The small subunit of Staphylococcus epidermidis exodeoxyribonuclease 7 poses a problem of mixed chemistry. The site considered here is largely helical, with leucines and a tyrosine lying among acidic side chains and beside a short loop. An antibody Fv must cover the nonpolar surface while accommodating carboxylates that are costly to remove from water.

Target sequence: MSKEKQSFEEMMKELENIVQKLDNEAVSLEESLDLYQRGMKLSANCDSTLKEAEKKVNELMQEEVGDKGNEETTDE

Starting Fv: VH: EVQLVESGGGLVKPGGSLRLSCAASGFTFSKVLMHWVRQTPEKRLEWVATIFFHNFVKYFPDSVKGRFTISRDNAKNSLYLQMNSLRAEDTAVYYCARSLYNPETEILYPIDVWGQGTTVTVSS VL: DIVMTQTPLSLSVTPGQPASISCKSSQRILSPKGYYMLNWYLQKPGQSPQLLIYYASIRYSGVPDRFSGSGSGTDFTLKISRVEAEDVGVYYCMQKYSSRVTFGGGTKVEIK

Predicted complex (target, then binder):
């Protein structure tokens, strides 16, 4: 099965919808379990996306700090 | 062998609190739904709580909602029921119970294993 | 909540004779996958409940074939083709279609 990458915003909107449906006791228990499993998968994907973004931000911050150090030594 | 053992029952005054425990063995605890079901002195069975595979999705009847909390510790194979603001009508034998779920077929199986029960008496 | 109504309240049966217990639900309990989420339990004296029948008609592992379940819609029946002494106890139906599980009031079966 091919994996399509959802945007973080799309995943968060789907998670919000799942939480609302899980609070709706009009759905059957089997439907609630299906929603639960989808929500857990989406939550894991959201966490992975955030960790990748955090790593990129940290790399950019370390490059920025290095640039400042070079500028300080170069000017002086 | 599959086994569920409840503990923590006792005598408590109205308004008091009690915490029940259920120790599970002989199966993969983290892969099943867990329930508390109580049996009144009149021999009626009343569902009390359900918890999914983690501590995120929990369901309760109106009679205990806001007073009882269910939780699980999958590392210790343990299920808990925290009962607060106890009333005389909470007097019962409390059973823990499991339901299997097959995520590949998405089939929910019935409650198939019950513990021996632990007795809670709420009396002045 | 889904109300489960059992009849009769009690049953006195001569050994070897059949027994029949009715359970009616206040609404349909058919899952999206096509199963009636109706279960039958026996509680023998001094014991916890044990599963007999699930999905209205499937015998649980180890349950003798003298037990059978049937029904559709909202009307369900448990039958014991030949009651034996070890079948004494209280029988409960239960629905697990809804996240709010409910039980029938019970049917006590005795040997006369």
């Amino acid at each position: 099965m091919s994996k399509e990458k959802q945007s973080f915003e799309e995943m968060m909107k789907e998670l919000e919808n799942i939480v609302q449906k899980l609070d709706n006791e009009a759905v059957s228990l089997e439907e609630s379990l299906d929603l639960y499993q989808r929500g857990m998968k989406l939550s894991a994907n959201c966490d992975s996306t955030l960790k990748e973004a955090e790593k990129k931000v940290n790399e950019l911050m370390q490059e920025e700090v290095g640039d400042k150090g070079n500028e300080e030594t170069t000017d002086e | 062998e599959v086994q569920l053992v409840e503990s923590g029952g006792g005598l408590v005054k109205p308004g008091g609190s009690l915490r029940l425990s259920c120790a599970a063995s002989g199966f993969t605890f983290s892969k099943v739904l867990m329930h508390w079901v109580r049996q009144t002195p009149e021999k009626r069975l009343e569902w009390v709580a359900t918890i999914f595979f983690h501590n995120f999705v929990k369901y309760f009847p109106d009679s205990v909602k806001g007073r009882f909390t269910i939780s699980r510790d999958n590392a210790k194979n343990s299920l808990y029921l925290q009962m607060n603001s106890l009333r005389a009508e909470d007097t019962a034998v409390y059973y823990c119970a499991r339901s299997l779920y097959n995520p590949e077929t998405e089939i929910l199986y019935p409650i198939d294993v019950w513990g021996q029960g632990t007795t809670v008496t709420v009396s002045s | 909540d889904i109300v489960m109504t059992q009849t009769p309240l009690s049953l006195s049966v001569t050994p070897g004779q059949p027994a029949s217990i009715s359970c009616k639900s206040s609404q349909r309990i058919l899952s999206p996958k096509g199963y009636y989420m109706l279960n039958w339990y026996l509680q023998k004296p001094g014991q916890s409940p044990q599963l007999l029948i699930y999905y209205a008609s499937i015998r649980y592992s180890g349950v003798p074939d003298r037990f059978s379940g049937s029904g559709s819609g909202t009307d369900f029946t448990l039958k014991i083709s030949r009651v034996e002494a070890e079948d004494v106890g209280v029988y409960y139906c239960m629905q697990k279609y809804s996240s709010r599980v409910t039980f029938g009031g019970g049917t006590k079966v005795e040997i006369k």

Every structure and binding outcome described here comes from computation, not experiment. Binder residues are marked HC (heavy chain) or LC (light chain), and residues without either mark belong to the target. Numbering is sequential along each chain. Each round mutates the best variant so far, called the working design, and is compared with it.

## Round 1: Two CDR-H2 phenylalanines

The mutations are HC Phe52 to Tyr and HC Phe56 to Val. The first ring lies against target Leu29, Ser32, Leu33 and Tyr36, while the second only grazes Tyr36 and Met40. Predicted binding is weaker, and the starting design stands. The variant cannot be placed reliably on the target, so contacts offer no explanation.

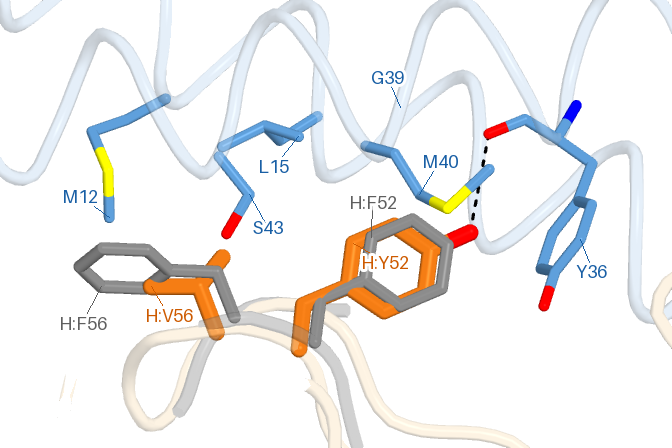
HC Phe52 to Tyr and HC Phe56 to Val near target Tyr36 and Met40, with the old binder overlaid on the new pose (old side chains gray, new orange, target residues blue). Throughout, dashed lines are the polar contacts of just the one model drawn; only those that persist from model to model count as bonds in the text.

## Round 2: A proline in CDR-L1

LC Pro32 to Ser replaces a residue in marginal contact with target Glu30. The variant is a better predicted binder and becomes the working design. The serine hydrogen-bonds to Glu30 through both backbone and side chain. Proline has neither an amide hydrogen nor a hydroxyl, so the gain probably comes from giving this acidic edge polar partners.

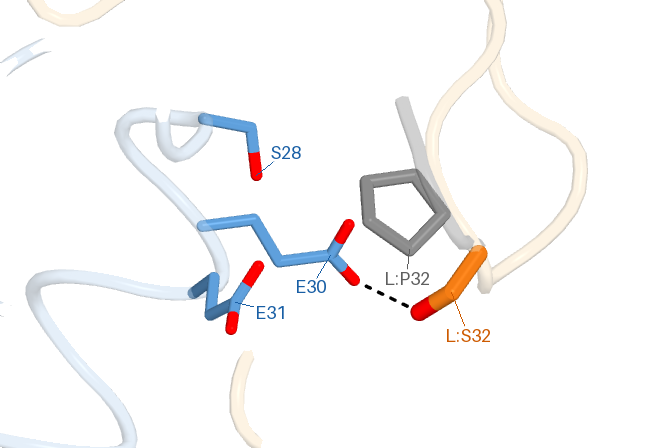
LC Pro32 to Ser, with target Ser28, Glu30 and Glu31.

## Round 3: Exchanging ring and branch

HC Phe52 to Leu is paired with HC Leu108 to Phe in CDR-H3. Both original residues rest on target Leu29 and Leu33. The pair is predicted to be strongly deleterious and is dropped. No dependable pose emerges, but the unchanged overall composition suggests that the placement of hydrophobic groups matters.

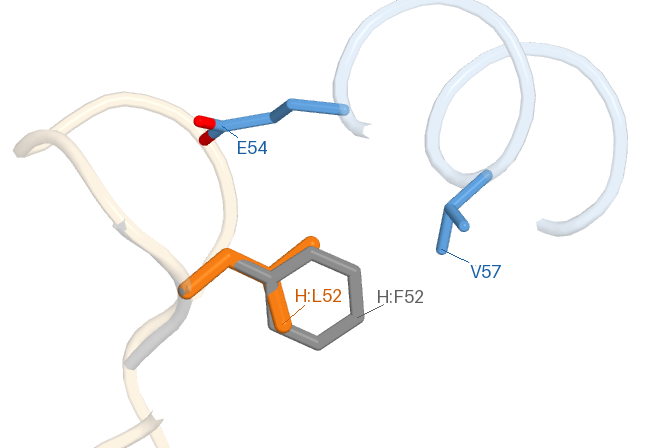
HC Phe52 to Leu, with the old binder overlaid on the new pose and target Glu54 and Val57 drawn.

## Round 4: CDR-H3 and CDR-L3

HC Glu106 to Arg comes with LC Ser98 to Ala and LC Ser99 to Thr. The glutamate sits near the like charge of target Asp34. Both serines brush Leu29, and LC Ser99 also skims Glu25, Val27 and Ser28. Predicted binding is stronger, and all three mutations are carried forward.

HC Arg106 forms a salt bridge with Asp34, while LC Thr99 hydrogen-bonds to Glu25 and packs against Leu29. LC Ala98 remains peripheral, and LC Lys33 gains a salt bridge to Glu30. Turning repulsion into attraction is a plausible contributor, although no mutation is isolated.

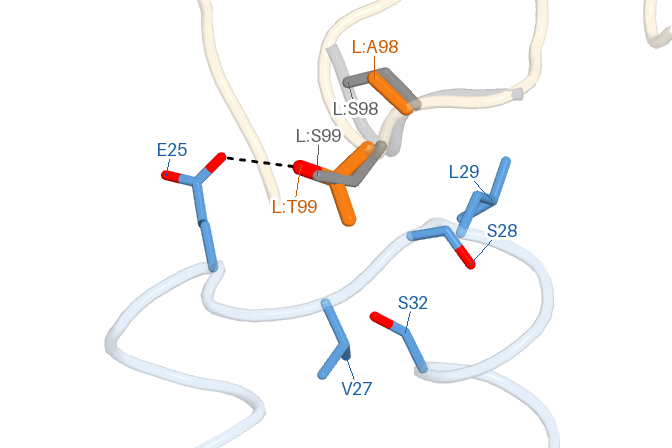
LC Ser99 to Thr and LC Ser98 to Ala, with target Glu25, Val27, Ser28 and Leu29.

## Round 5: CDR-H1 and CDR-L3

This round combines HC Lys31 to Asn, LC Ala98 to Ser and LC Thr99 to Val. The lysine has no lasting contact, the alanine grazes Leu29, and the threonine engages Glu25 and Leu29. The set is predicted to be neutral and is not kept. Valine, similar in shape to threonine, packs against both partners, so the lost hydrogen bond appears dispensable.

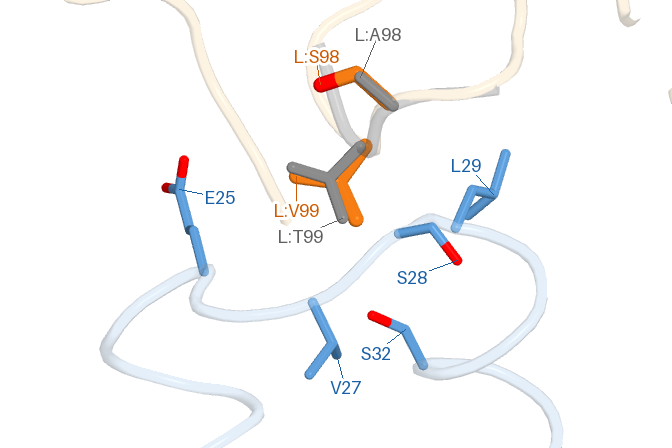
LC Thr99 to Val and LC Ala98 to Ser beside target Glu25 and Leu29.

## Round 6: Three loops together

HC Phe52 to Leu is joined by HC Tyr101 to Trp and LC Ser31 to Asn. The phenylalanine spans the helix face, the tyrosine covers target Leu33 and Gln37, and the serine just reaches Glu30. The variant comes out behind in the prediction and is set aside.

Tryptophan hydrogen-bonds to Gln37 and asparagine to Glu30. However, HC Leu52 no longer packs against target Leu29 or Ser32, and LC Ser32 loses its backbone bond to Glu30. These losses may outweigh the additions.

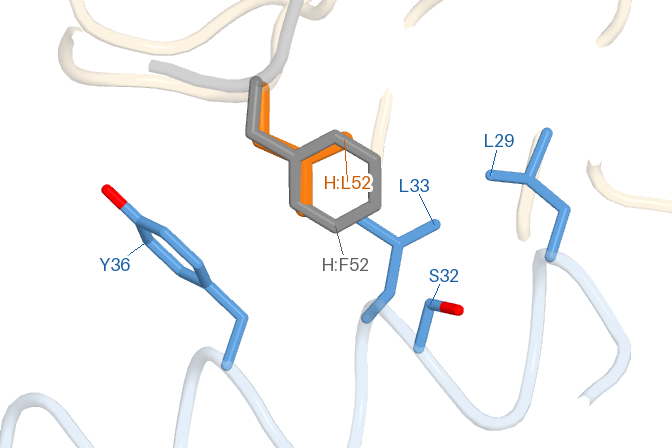
HC Phe52 to Leu, with target Leu29, Ser32, Leu33 and Tyr36.

## Round 7: A hydroxyl and a methyl

HC Phe52 to Tyr and HC Val57 to Ile enlarge two residues that touch target Tyr36. Predicted binding is much weaker, so neither is retained. Both keep their packing partners, and the new hydroxyl bonds to target Ser32. Crowding, or a new approach of HC Asp62 to the like-charged Glu25, may contribute, but the contacts do not readily explain so large a loss.

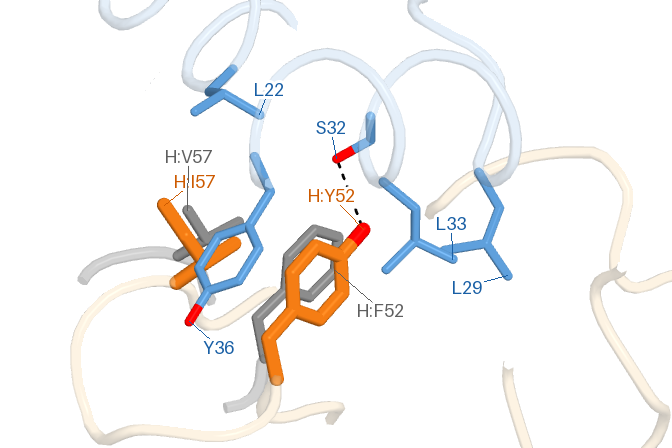
HC Phe52 to Tyr and HC Val57 to Ile, with target Leu22, Ser32 and Tyr36.

## Round 8: Three smaller side chains

The mutations are HC Leu33 to Val, HC Tyr101 to Val and LC Tyr97 to Asn. Both heavy-chain residues contact target Leu33, while LC Tyr97 lies on Ser28 and shares a backbone hydrogen bond with Leu29. This far poorer predicted binder is discarded. Its pose is uncertain, so reduced nonpolar coverage is only a possible cause.

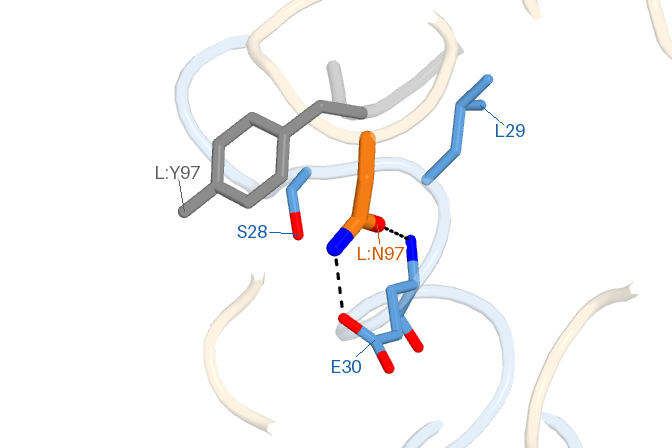
LC Tyr97 to Asn, with target Ser28, Leu29 and Glu30.

## Round 9: A ring and two cations

HC Phe53 to Tyr alters a ring touching target Leu33 and Tyr36. Alongside it, HC Arg106 to Lys and LC Lys33 to Asn alter the salt-bridge partners of Asp34 and Glu30. The variant is predicted to bind more weakly and is not adopted.

HC Lys106 preserves its bridge, but LC Asn33 scarcely reaches Glu30, and HC Tyr53 packs only against Tyr36. Either the lost ion pair or the lost leucine contact could be responsible.

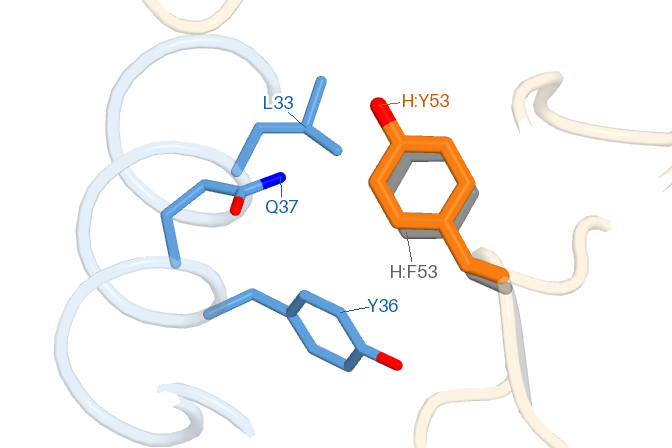
HC Phe53 to Tyr, with target Leu33, Tyr36 and Gln37.

## Round 10: Arginine in CDR-L1

LC Ser31 to Arg puts a long cation where a small residue lightly touches Glu30. It comes out far behind in the prediction, and the serine stays. Arginine makes a salt bridge to Glu30 and a hydrogen bond to Ser28, but LC Ser32 and LC Lys33 lose their bonds to Glu30. It seems to displace an existing network worth more than its own contacts.

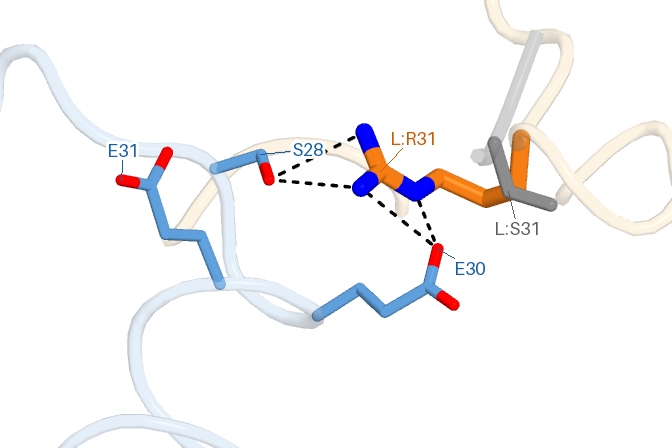
LC Ser31 to Arg, with target Ser28, Glu30 and Glu31.

## Round 11: Two histidines

LC Ser32 to His and LC Tyr97 to His replace a hydrogen-bond partner of Glu30 and the ring over Ser28. Predicted binding is essentially unchanged, as is the working design. LC His32 bonds to Glu31 instead, while the HC Leu108 backbone picks up Glu30, which may compensate. LC His97 gives up the Ser28 packing but preserves the backbone bond to Leu29.

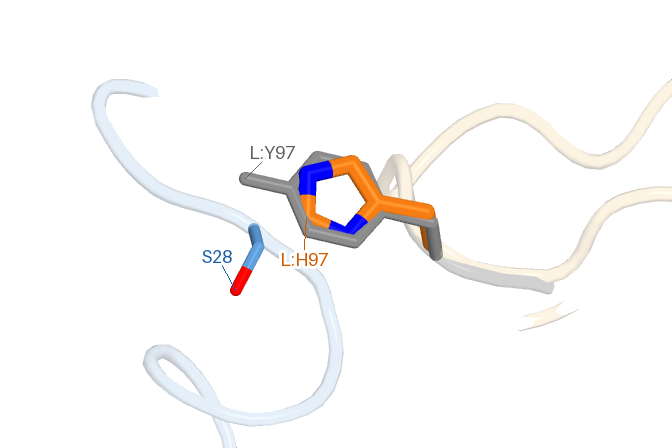
LC Tyr97 to His beside target Ser28.

## Round 12: CDR-H2 and CDR-L3

HC His54 to Asp changes a hydrogen-bond partner of Tyr36, and LC Val101 to Leu changes a residue with no persistent contact. The variant is predicted to bind slightly more tightly and becomes the working design. Aspartate both bonds to and packs against Tyr36, while the longer leucine just reaches Leu29. Either small adjustment in fit might supply the gain.

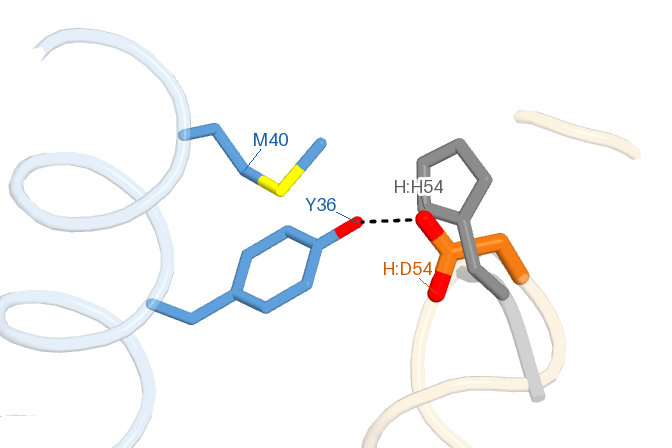
HC His54 to Asp, with target Tyr36 and Met40.

## Round 13: An aromatic on each chain

HC Phe53 to Leu replaces a ring on target Leu33 and Tyr36, and LC Tyr97 to Ser replaces the one on Ser28. The result is a poorer predicted binder, and both rings stay. Packing on target Leu33 and Ser28 is lost at these positions, though the backbone bond to Leu29 survives. Round 11 tolerates losing the Ser28 contact, which tentatively points to HC Phe53 or to a need for some ring at LC position 97.

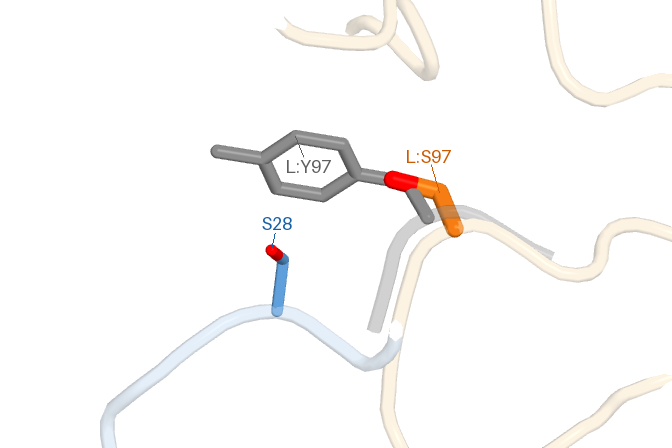
LC Tyr97 to Ser beside target Ser28.

## Round 14: The basic residues of CDR-L3

LC Lys96 to Ile and LC Arg100 to Lys affect a packing contact with Leu29 and a salt bridge with Glu25, respectively. The pair comes out level in the prediction and is not carried forward. Both interactions persist, suggesting that the original lysine serves as hydrocarbon surface and that either cation can pair with Glu25.

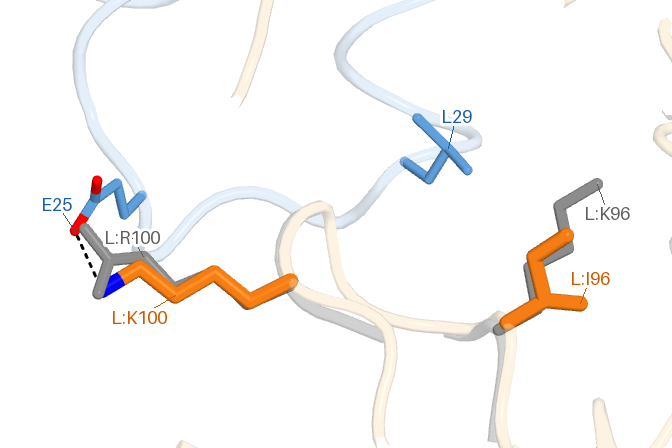
LC Arg100 to Lys and LC Lys96 to Ile, with target Glu25 and Leu29.

## Round 15: Around target Leu29

HC Phe52 to Leu, LC Lys96 to Asn and LC Thr99 to Val change three residues that press on Leu29. The combination is predicted to be neutral and is left aside. HC Leu52 and LC Asn96 withdraw from Leu29, but LC Val99 stays against it and HC Leu33 now joins in. Such repacking may help, though HC Leu33 does the same in round 6, so tolerance of HC Leu52 seems to depend on the accompanying mutations.

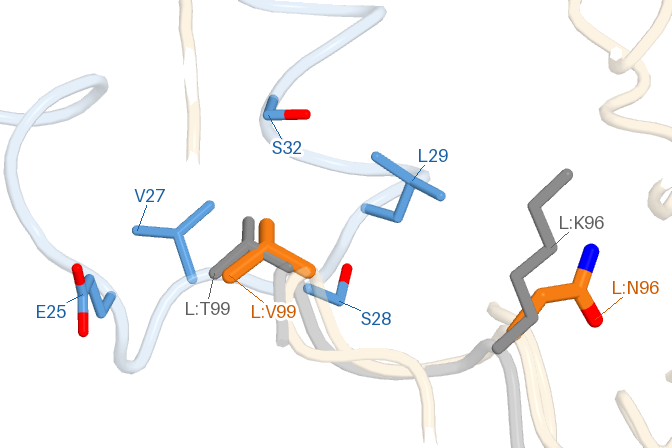
LC Thr99 to Val and LC Lys96 to Asn, with target Glu25, Ser28 and Leu29.

## Round 16: Tryptophan beside the target loop

LC Ala98 to Trp enlarges a residue that skims Leu29, and LC Thr99 to Val removes the hydroxyl bonded to Glu25. Predicted binding is about the same, and the working design holds. Tryptophan spreads over Ala26, Val27 and Ser28, while valine rests on Glu25 and Leu29. Covering more of this loop apparently adds little.

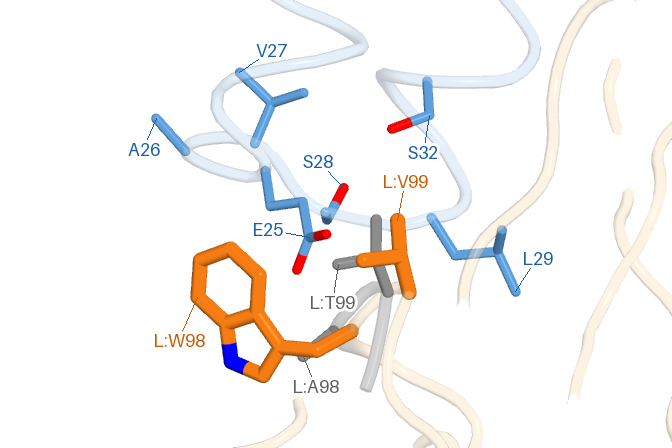
LC Thr99 to Val and LC Ala98 to Trp along target Glu25 through Leu29.

## Round 17: Two light-chain hydroxyls

LC Ser32 to Lys and LC Thr99 to Val replace hydrogen-bond partners of Glu30 and Glu25. The variant is neither ahead nor behind in the prediction and is not kept. Valine packs as before, and lysine forms a salt bridge with Glu31. As in round 11, engaging the neighbouring glutamate may offset the lost bonds to Glu30.

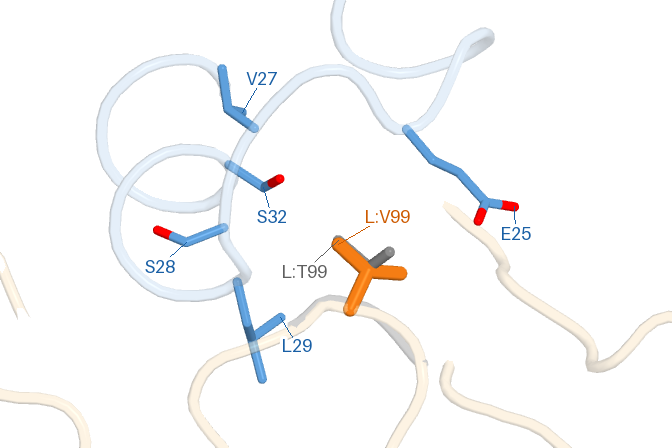
LC Thr99 to Val, with target Glu25, Val27 and Leu29.

## Round 18: Methionine and isoleucine

HC Phe52 to Met changes the ring spanning target Leu29, Ser32, Leu33 and Tyr36, while LC Ala98 to Ile changes a glancing contact with Leu29. The variant is predicted to bind much more weakly and is rejected.

Methionine misses Leu29, and isoleucine makes only faint contacts. Salt bridges from HC Lys65 to Glu25 and from LC Lys33 to Glu30 also vanish, so the penalty may reflect a wider shift in fit.

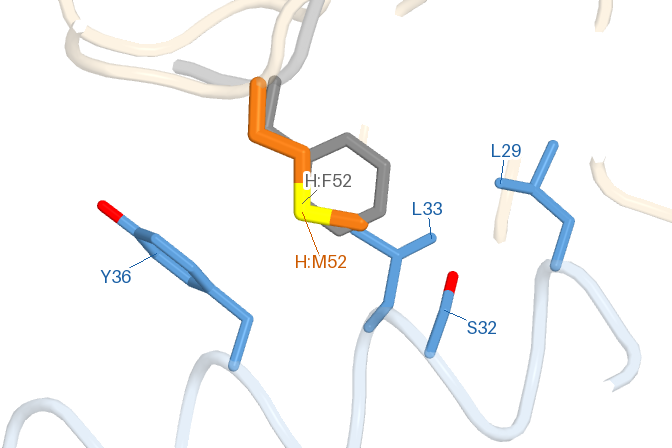
HC Phe52 to Met, with target Leu29, Ser32, Leu33 and Tyr36.

## Round 19: Amides for rings

HC Phe52 to Gln and LC Tyr97 to Asn replace the aromatics on the helix face and on Ser28. Together they are predicted to be severely deleterious, and neither is adopted. No trustworthy pose is available, although a polar amide would be expected to suit the leucine-rich face poorly.

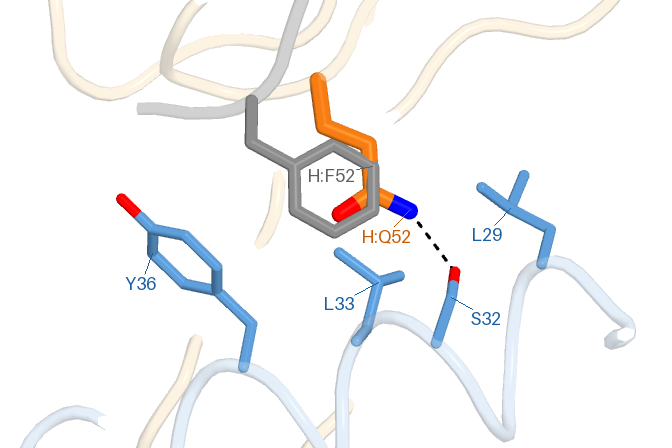
HC Phe52 to Gln, with target Leu29, Ser32, Leu33 and Tyr36.

## What the predictions favor

The best design is that of round 12, a far better predicted binder than the start, with an interface modelled at moderate confidence. It carries HC His54 to Asp, HC Glu106 to Arg, LC Pro32 to Ser, LC Ser98 to Ala, LC Ser99 to Thr and LC Val101 to Leu.

Its sequence: VH: EVQLVESGGGLVKPGGSLRLSCAASGFTFSKVLMHWVRQTPEKRLEWVATIFFDNFVKYFPDSVKGRFTISRDNAKNSLYLQMNSLRAEDTAVYYCARSLYNPETRILYPIDVWGQGTTVTVSS VL: DIVMTQTPLSLSVTPGQPASISCKSSQRILSSKGYYMLNWYLQKPGQSPQLLIYYASIRYSGVPDRFSGSGSGTDFTLKISRVEAEDVGVYYCMQKYATRLTFGGGTKVEIK

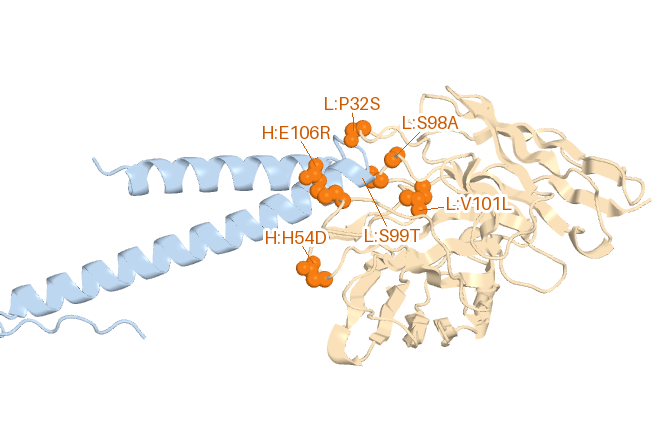
The whole complex, with the target pale blue, the binder pale orange and side chains that differ from the start as orange spheres.

The predictions favor a hydrophobic centre over target Leu29, Leu33 and Tyr36, built from HC Phe52 and HC Phe53 with HC Leu33, HC Val57, HC Tyr101 and HC Leu108. Phenylalanine is the safest choice at HC position 52: all but one of the variants replacing it fall behind, though each carries other mutations.

Around this centre they favor complementary polar groups. These are a hydrogen-bond partner for Tyr36 at HC position 54, a cation for Asp34 at HC position 106, and LC Ser32 and LC Lys33 for Glu30, next to a small residue at LC position 31. Glu25 is met by cations at LC position 100 and HC framework position 65. CDR-L3 is more permissive, holding Leu29 through the backbone of LC position 97 and accepting threonine or valine at LC position 99.

The predictions argue against an acid facing Asp34, proline at LC position 32, shrinking several central side chains at once, and adding a charge that displaces existing partners of the same carboxylate.